Designing a minibinder for the PH domain of mouse RasGAP-activating-like protein 1

A protein surface that mixes hydrophobic side chains with charged and polar ones poses a chemical problem: a binder has to cover the oily parts while compensating any polar groups it removes from water. The PH domain of mouse RasGAP-activating-like protein 1 presents such a surface, here to an 82-residue helical minibinder. All structures and outcomes below are computed rather than measured, so real binding may differ.

Target sequence: TIVREGFLLKRKEEPGGLATRFAFKKRYFRLSGRDLSYSKTPEWQVHTSIPLSCIRAVEHVDEGAFQLPHVMQVVTQDGAGTSHTTYLQCKNVNDLNQWLSALRKASA

Starting binder: MSKEELKEKRKEEMKRRFIEAFNKTEKELEEAKKNGASKEELEKIFDRFVQTANSMAFEMEDIDGIDPLPPETGKRFAKYLQ

The two are predicted to dock like this:
């Protein structure tokens, strides 16, 4: 029931000091029929989970925004109505297109 | 050579490549600053290093939780971006 999985570089939500562009962290993502989850490693048992019902938008992010290619954003909204944007860098353009397609389909 | 030894050898090679990229970038920043480079020009040099570091992160399947730019690295580069 895993639709797509793999390492992505996830932007740290509270960028420290010097540079927001230094704030990306490697995380292993899994997309299922119910959620998008991630952990530090494929073997790590502690996961962060984002229900697909919370995903409002999945968009390519222009390279100029972070000076990094192949970045997408995932916009979520929780039960209280608070919006949150997660930025993810993919390995290459094919990886980006496949993740965009998979996430858009799963959250539709 | 065992799987464990090959994995460790690859890890050491990637660490060496990271250090080489870091040192090359620091030298470039030093030379650019001596030549009067603007803050924007210095930032572009550093951005190329970040792109390289992120690419290396994708190559290192076995190394979990590695951020492209460890905190010690940021401190060393801070003097060039201020």
């Amino acid at each position: 029931t895993i639709v797509r999985e793999g390492f992505l570089l996830k932007r740290k939500e509270e960028p420290g000091g010097l540079a927001t562009r230094f704030a990306f962290k490697k995380r292993y993502f899994r997309l299922s029929g119910r959620d998008l989850s991630y952990s530090k490693t494929p073997e790590w048992q502690v996961h962060t989970s984002i229900p697909l019902s919370c995903i409002r938008a999945v968009e390519h992010v222009d390279e100029g925004a972070f000076q990094l290619p192949h970045v997408m954003q995932v916009v979520t909204q929780d039960g209280a109505g608070t919006s949150h944007t997660t930025y993810l860098q993919c390995k290459n353009v094919n990886d980006l297109n496949q993740w965009l397609s998979a996430l858009r389909k799963a959250s539709a | 050579m065992s799987k464990e030894e090959l994995k460790e050898k690859r890890k050491e090679e990637m660490k060496r490549r990271f250090i080489e990229a870091f040192n090359k970038t620091e030298k470039e920043l030093e030379e650019a600053k001596k030549n009067g480079a603007s803050k924007e020009e210095l930032e572009k040099i550093f951005d190329r290093f970040v792109q390289t570091a992120n690419s290396m992160a994708f190559e290192m399947e076995d190394i979990d939780g590695i951020d492209p730019l460890p905190p010690e690295t940021g401190k060393r580069f801070a003097k060039y971006l201020q």

Each candidate is compared with the parent sequence, the best design so far. Replacements are always in the binder.

1. What does F58Y do in helix 2? It ranks worse than the starting sequence. Tyrosine adds a hydroxyl to the ring, but neither design is placed reliably on the target, so contacts cannot explain the result.

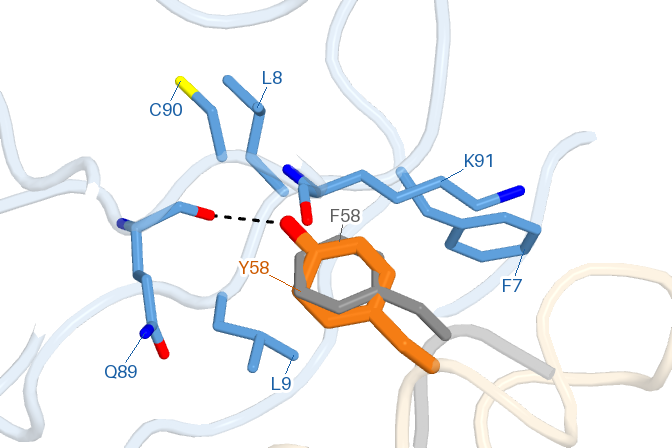
F58Y near target L9, Q89 and K91, with the old side chain gray, the new one orange and target residues blue. These views use one predicted model apiece and draw its polar contacts as dashes; the text counts only contacts that most of the models share.

2. Does A78L in helix 3 make a difference? The ranking stays about the same. The larger side chain rests against target L18 and A19, but this hydrophobic contact brings no clear advantage, and alanine stays.

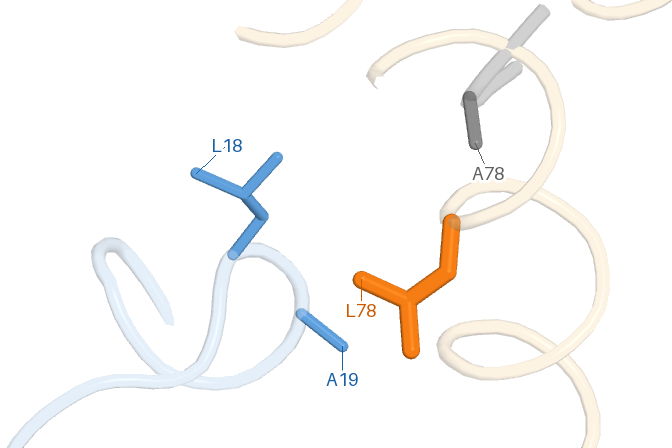
A78L beside target L18 and A19.

3. How does E43I+F46Y+N54K fare? It gives a predicted loss. These replacements make helix 2 more positive, but without a dependable model of the complex the cause remains open.

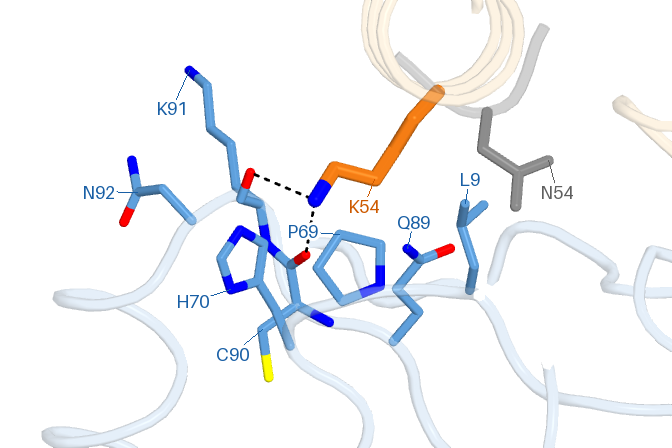
N54K with target L9, P69 and Q89 among its neighbours.

4. What follows from D64L in a binder loop? This candidate ranks worse. A hydrophobic side chain takes the place of a carboxylate, and the binder's placement remains too uncertain to suggest why that matters.

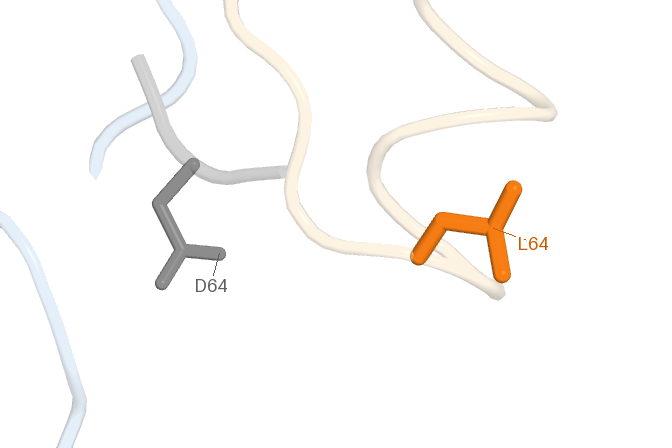
D64L, with the old binder laid onto the new pose and no target residue near enough to draw.

5. What about P71D in helix 3? It ranks better and becomes the parent sequence. Where the proline version has no reliable placement, D71 forms salt bridges with target K12 and K25. Pairing an acid with these lysines plausibly helps orient the binder, though removing proline may also alter the backbone.

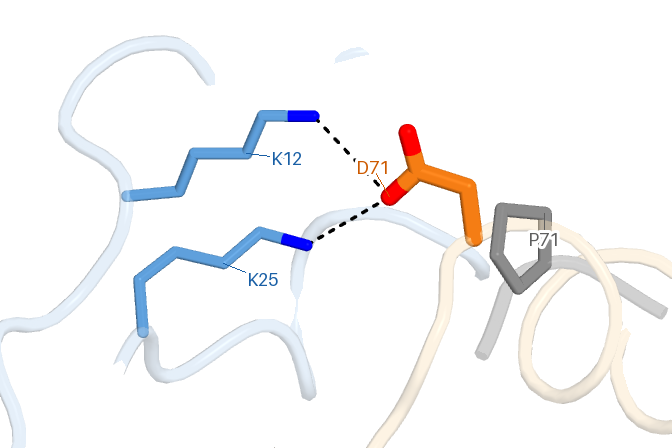
P71D beside target K12 and K25.

6. How does Q51V+F58D+L81E compare? The predicted loss is large. In the parent sequence, Q51 touches target L68, L81 touches target L18, and F58 lies against target L9, Q89, C90 and K91. The candidate no longer docks convincingly. Putting acids against hydrophobic surfaces is a likely cost, although no replacement is tested alone.

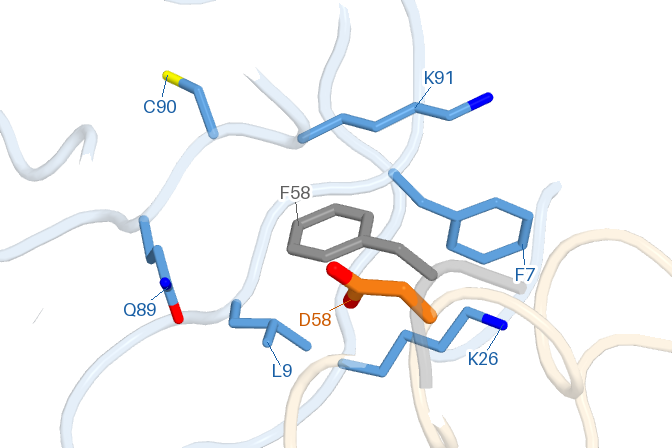
F58D, laid onto the earlier design's pose, near target L9, Q89, C90 and K91.

7. What happens with E43F in helix 2? There is essentially no predicted change, and glutamate stays. Binder E43 lies along target R21 and forms a salt bridge with it, while phenylalanine touches both target R21 and L18. The new packing may offset the missing charge pair and the contacts lost from A57 to target L9 and from A78 to target L18.

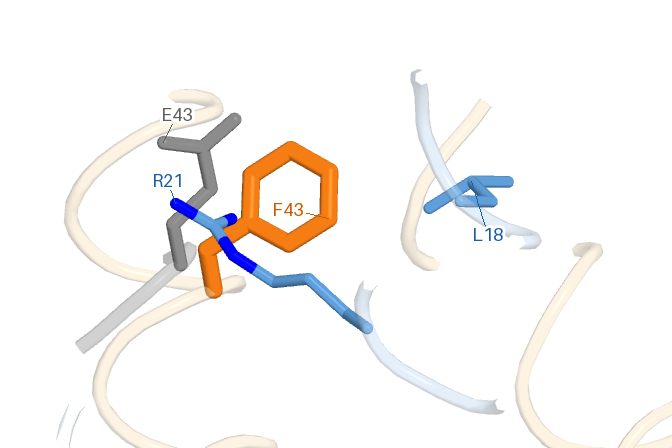
E43F beside target L18 and R21.

8. Where does G65E+D71E+K75A rank? It ranks worse. E71 keeps the salt bridge to target K12 but not to K25, while positions 65 and 75 have no consistent partner before or after. Binder E43 also leaves target R21, and F58 trades target Q89 for L8. The longer acid may fit less well, but its effect is not isolated.

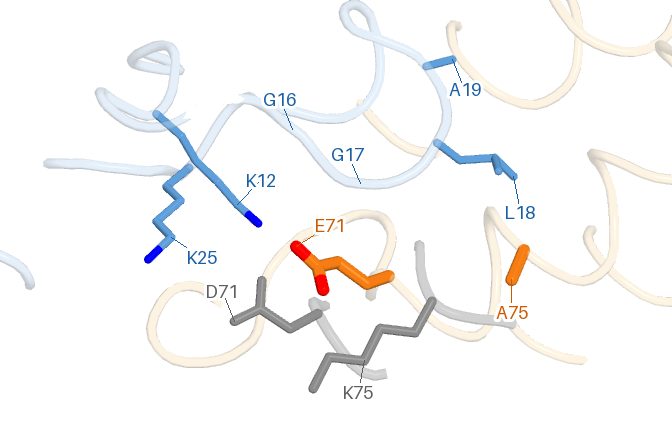
D71E+K75A near target K12, L18 and K25.

9. What is the effect of D47T+Q51Y+A57F? The candidate ranks far worse. In the parent sequence, D47 pairs with target R21 and touches target Q67, Q51 meets target L68, and A57 sits against target L9 with a backbone hydrogen bond to target K26. Afterwards no reliable pose remains, perhaps because of the lost charge, crowding by the new rings, or both.

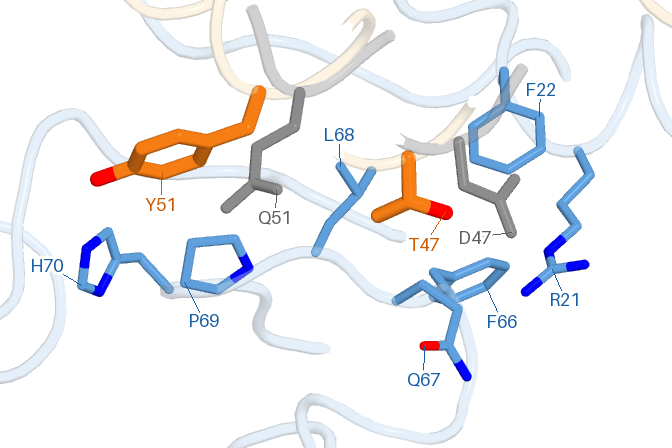
D47T+Q51Y near target R21, F22, Q67 and L68.

10. Does the loop replacement L69I matter? It brings a predicted gain and is carried forward. Both isomers rest on target F22, and A78 loses its contact with target L18. Isoleucine branches closer to the backbone and might suit the loop's shape, but the contacts do not explain the gain.

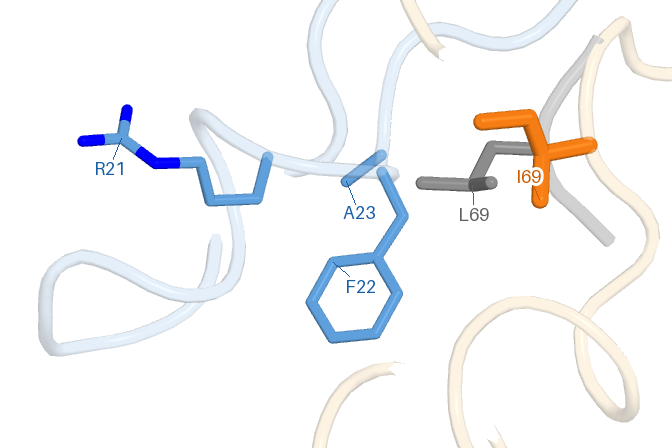
L69I beside target R21, F22 and A23.

11. What does D64N do? The ranking is about level, so the parent sequence stands. D64 rests against target T41, whereas asparagine only grazes target F7, T41, P42 and E43. The salt bridge from binder D67 to target R27 also disappears, suggesting that these contacts contribute little.

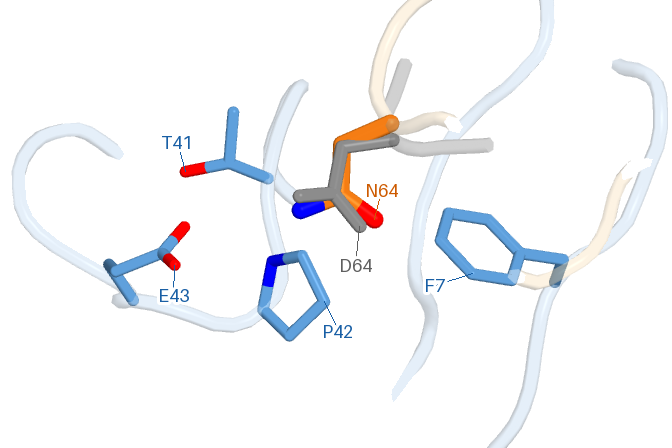
D64N near target F7, T41, P42 and E43.

12. How does Q51R+D64N+F77L fare? It yields a large predicted gain, and all three replacements enter the parent sequence. R51 keeps glutamine's hydrogen bond to the backbone of target Q67 and adds packing along target Q67, L68 and P69. Neither N64 nor L77 holds a steady contact. Binder K75, A78 and Q82 now reach target L18, while salt bridges from E61 to target K91 and from D67 to target R27 are lost. Arginine's long chain and donor tip seem well suited to this target loop, but F77L could also help by shifting helix 3, so the credit belongs to the set.

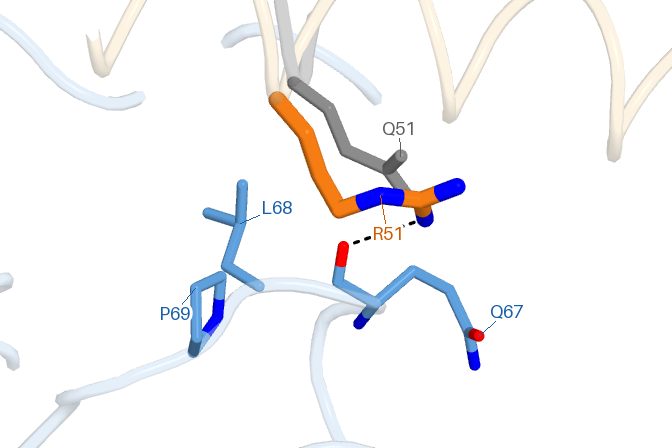
Q51R beside target Q67, L68 and P69.

13. What comes of R51S+K79W+Q82I? A predicted loss follows. Serine lacks the hydrogen bond to target Q67 and only brushes target L68 and P69, while positions 79 and 82 still touch target L18. The shorter reach at 51 is the likeliest explanation, though the other replacements may contribute.

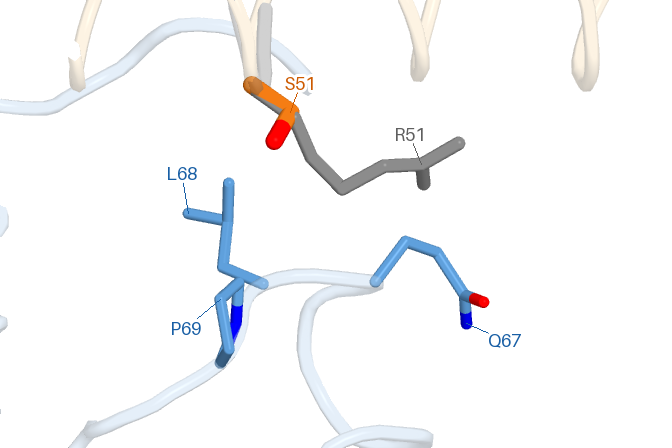
R51S with target Q67, L68 and P69.

14. How does N54L in helix 2 compare? It ranks far worse. N54 touches target L9 and hydrogen-bonds to target Q89. Leucine contacts target L9, F24 and L68 but cannot make that bond, and R51 loses its packing on target Q67 and L68. Extra hydrophobic contact apparently cannot repay a missing polar partner and a disturbed neighbour.

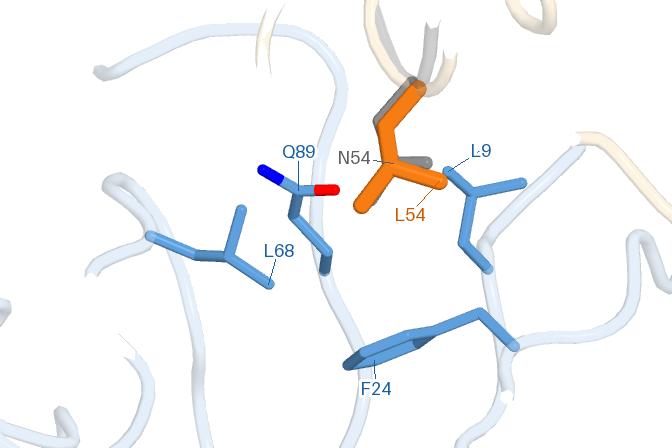
N54L among target L9, F24, L68 and Q89.

15. And D47V+N54M+D71E? The result is a large predicted loss. V47 touches target F22 and Q67, and M54 meets target L9, F24 and L68, but the salt bridge from 47 to target R21 and the hydrogen bond to target Q89 are gone. E71 no longer pairs with target K25, and R51 exchanges packing on target Q67 and L68 for a salt bridge with target E63. The pattern resembles N54L, although any of the replacements could share the blame.

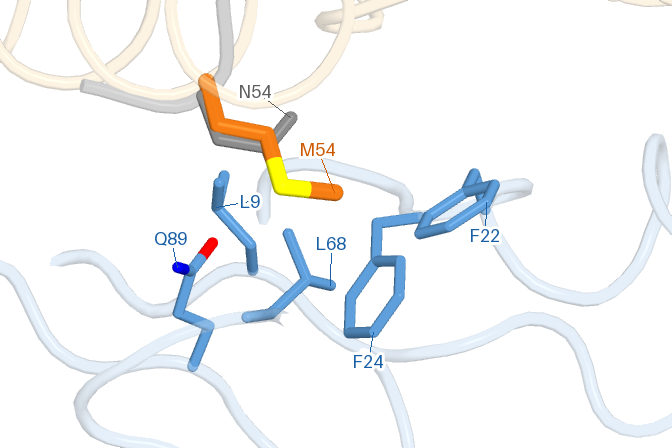
N54M among target L9, F22, F24, L68 and Q89.

16. Where does N54K+F58M+D71E land? It ranks far worse, with no trustworthy placement. The parent sequence links N54 to target Q89, F58 to target L8, L9, C90 and K91, and D71 to target K25. Changing all these positions probably removes too much support, but their effects cannot be separated.

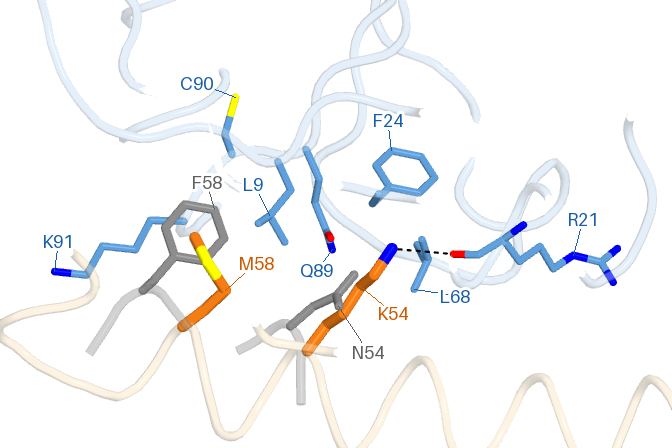
N54K+F58M near target L9, Q89, C90 and K91.

17. What does D47N do on its own? It produces a large predicted loss. Asparagine is similar in size and still touches target Q67, but cannot form the salt bridge with target R21. Binder E43 and F46 lose that arginine too, and new contacts from R51 to target E63 and from L81 to target L18 do not compensate. The charge at 47 appears to hold target R21 where neighbouring side chains can reach it.

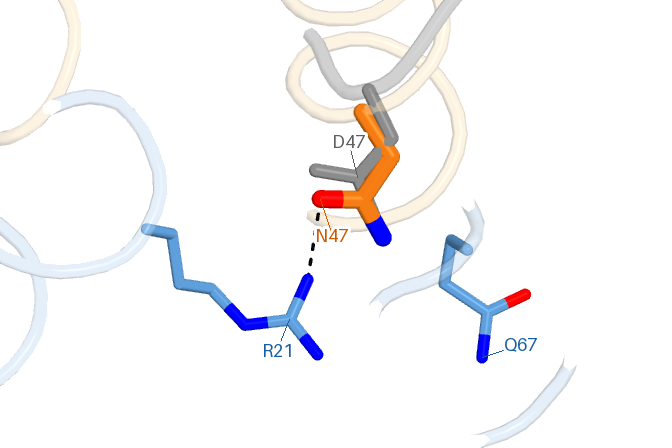
D47N beside target R21 and Q67.

18. What happens with D47L+R51N+D71P? This candidate ranks far worse. L47 touches target F22 and Q67 without pairing with target R21, N51 retains only target P69, and P71 gives up the salt bridge to target K25 and merely skims target K12. Binder E43 and F46 also leave target R21, and I69 leaves target F22. These losses seem to outweigh new packing by V50 on target L68 and L81 on target L18.

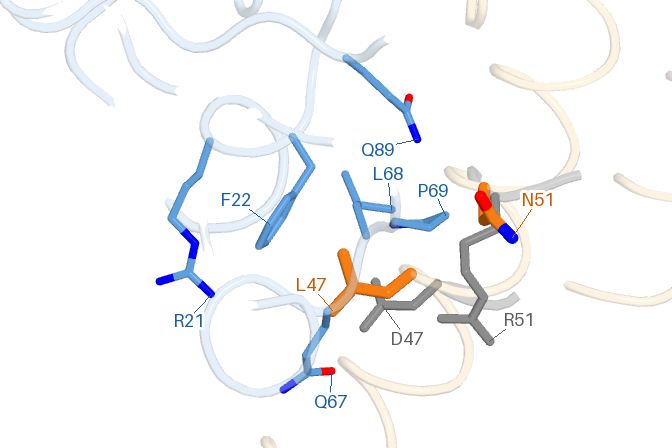
D47L+R51N near target R21, F22, Q67 and P69.

The best design is candidate 12, which carries Q51R+D64N+L69I+P71D+F77L. It ranks far better than the start and has a confidently predicted interface.

Final binder: MSKEELKEKRKEEMKRRFIEAFNKTEKELEEAKKNGASKEELEKIFDRFVRTANSMAFEMEDINGIDPIPDETGKRLAKYLQ

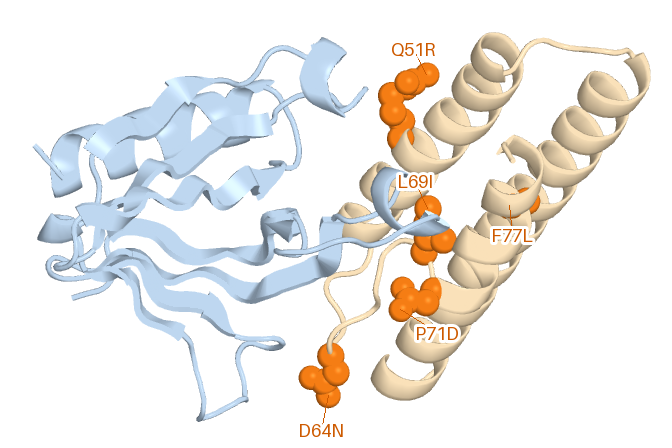
The final complex, with the target pale blue, the binder pale orange and side chains that differ from the start as orange spheres.

The predictions favor a binder whose helix 2 combines specific polar partners with hydrophobic packing. Single replacements give the clearest support for aspartate at 47, facing target R21, and asparagine at 54, bonding to target Q89. Combined replacements suggest a long hydrogen-bond donor such as arginine at 51, along target Q67 to P69. Phenylalanine at 58 covers the patch around target L9, and every candidate that changes it ranks worse. Position 43 is more tolerant, accepting either glutamate or phenylalanine.

Beyond that helix, the predictions favor aspartate at 71 near target K25, and isoleucine at 69, which joins F46 and V50 around target F22. In the final model, binder A57 and M60 make backbone hydrogen bonds to target K26, and the binder's C-terminal region covers target L18. The changes to avoid are neutralizing 47 and trading the hydrogen bond at 54 for hydrophobic bulk, and probably also shortening 51, lengthening the acid at 71 or placing acids against the hydrophobic patches.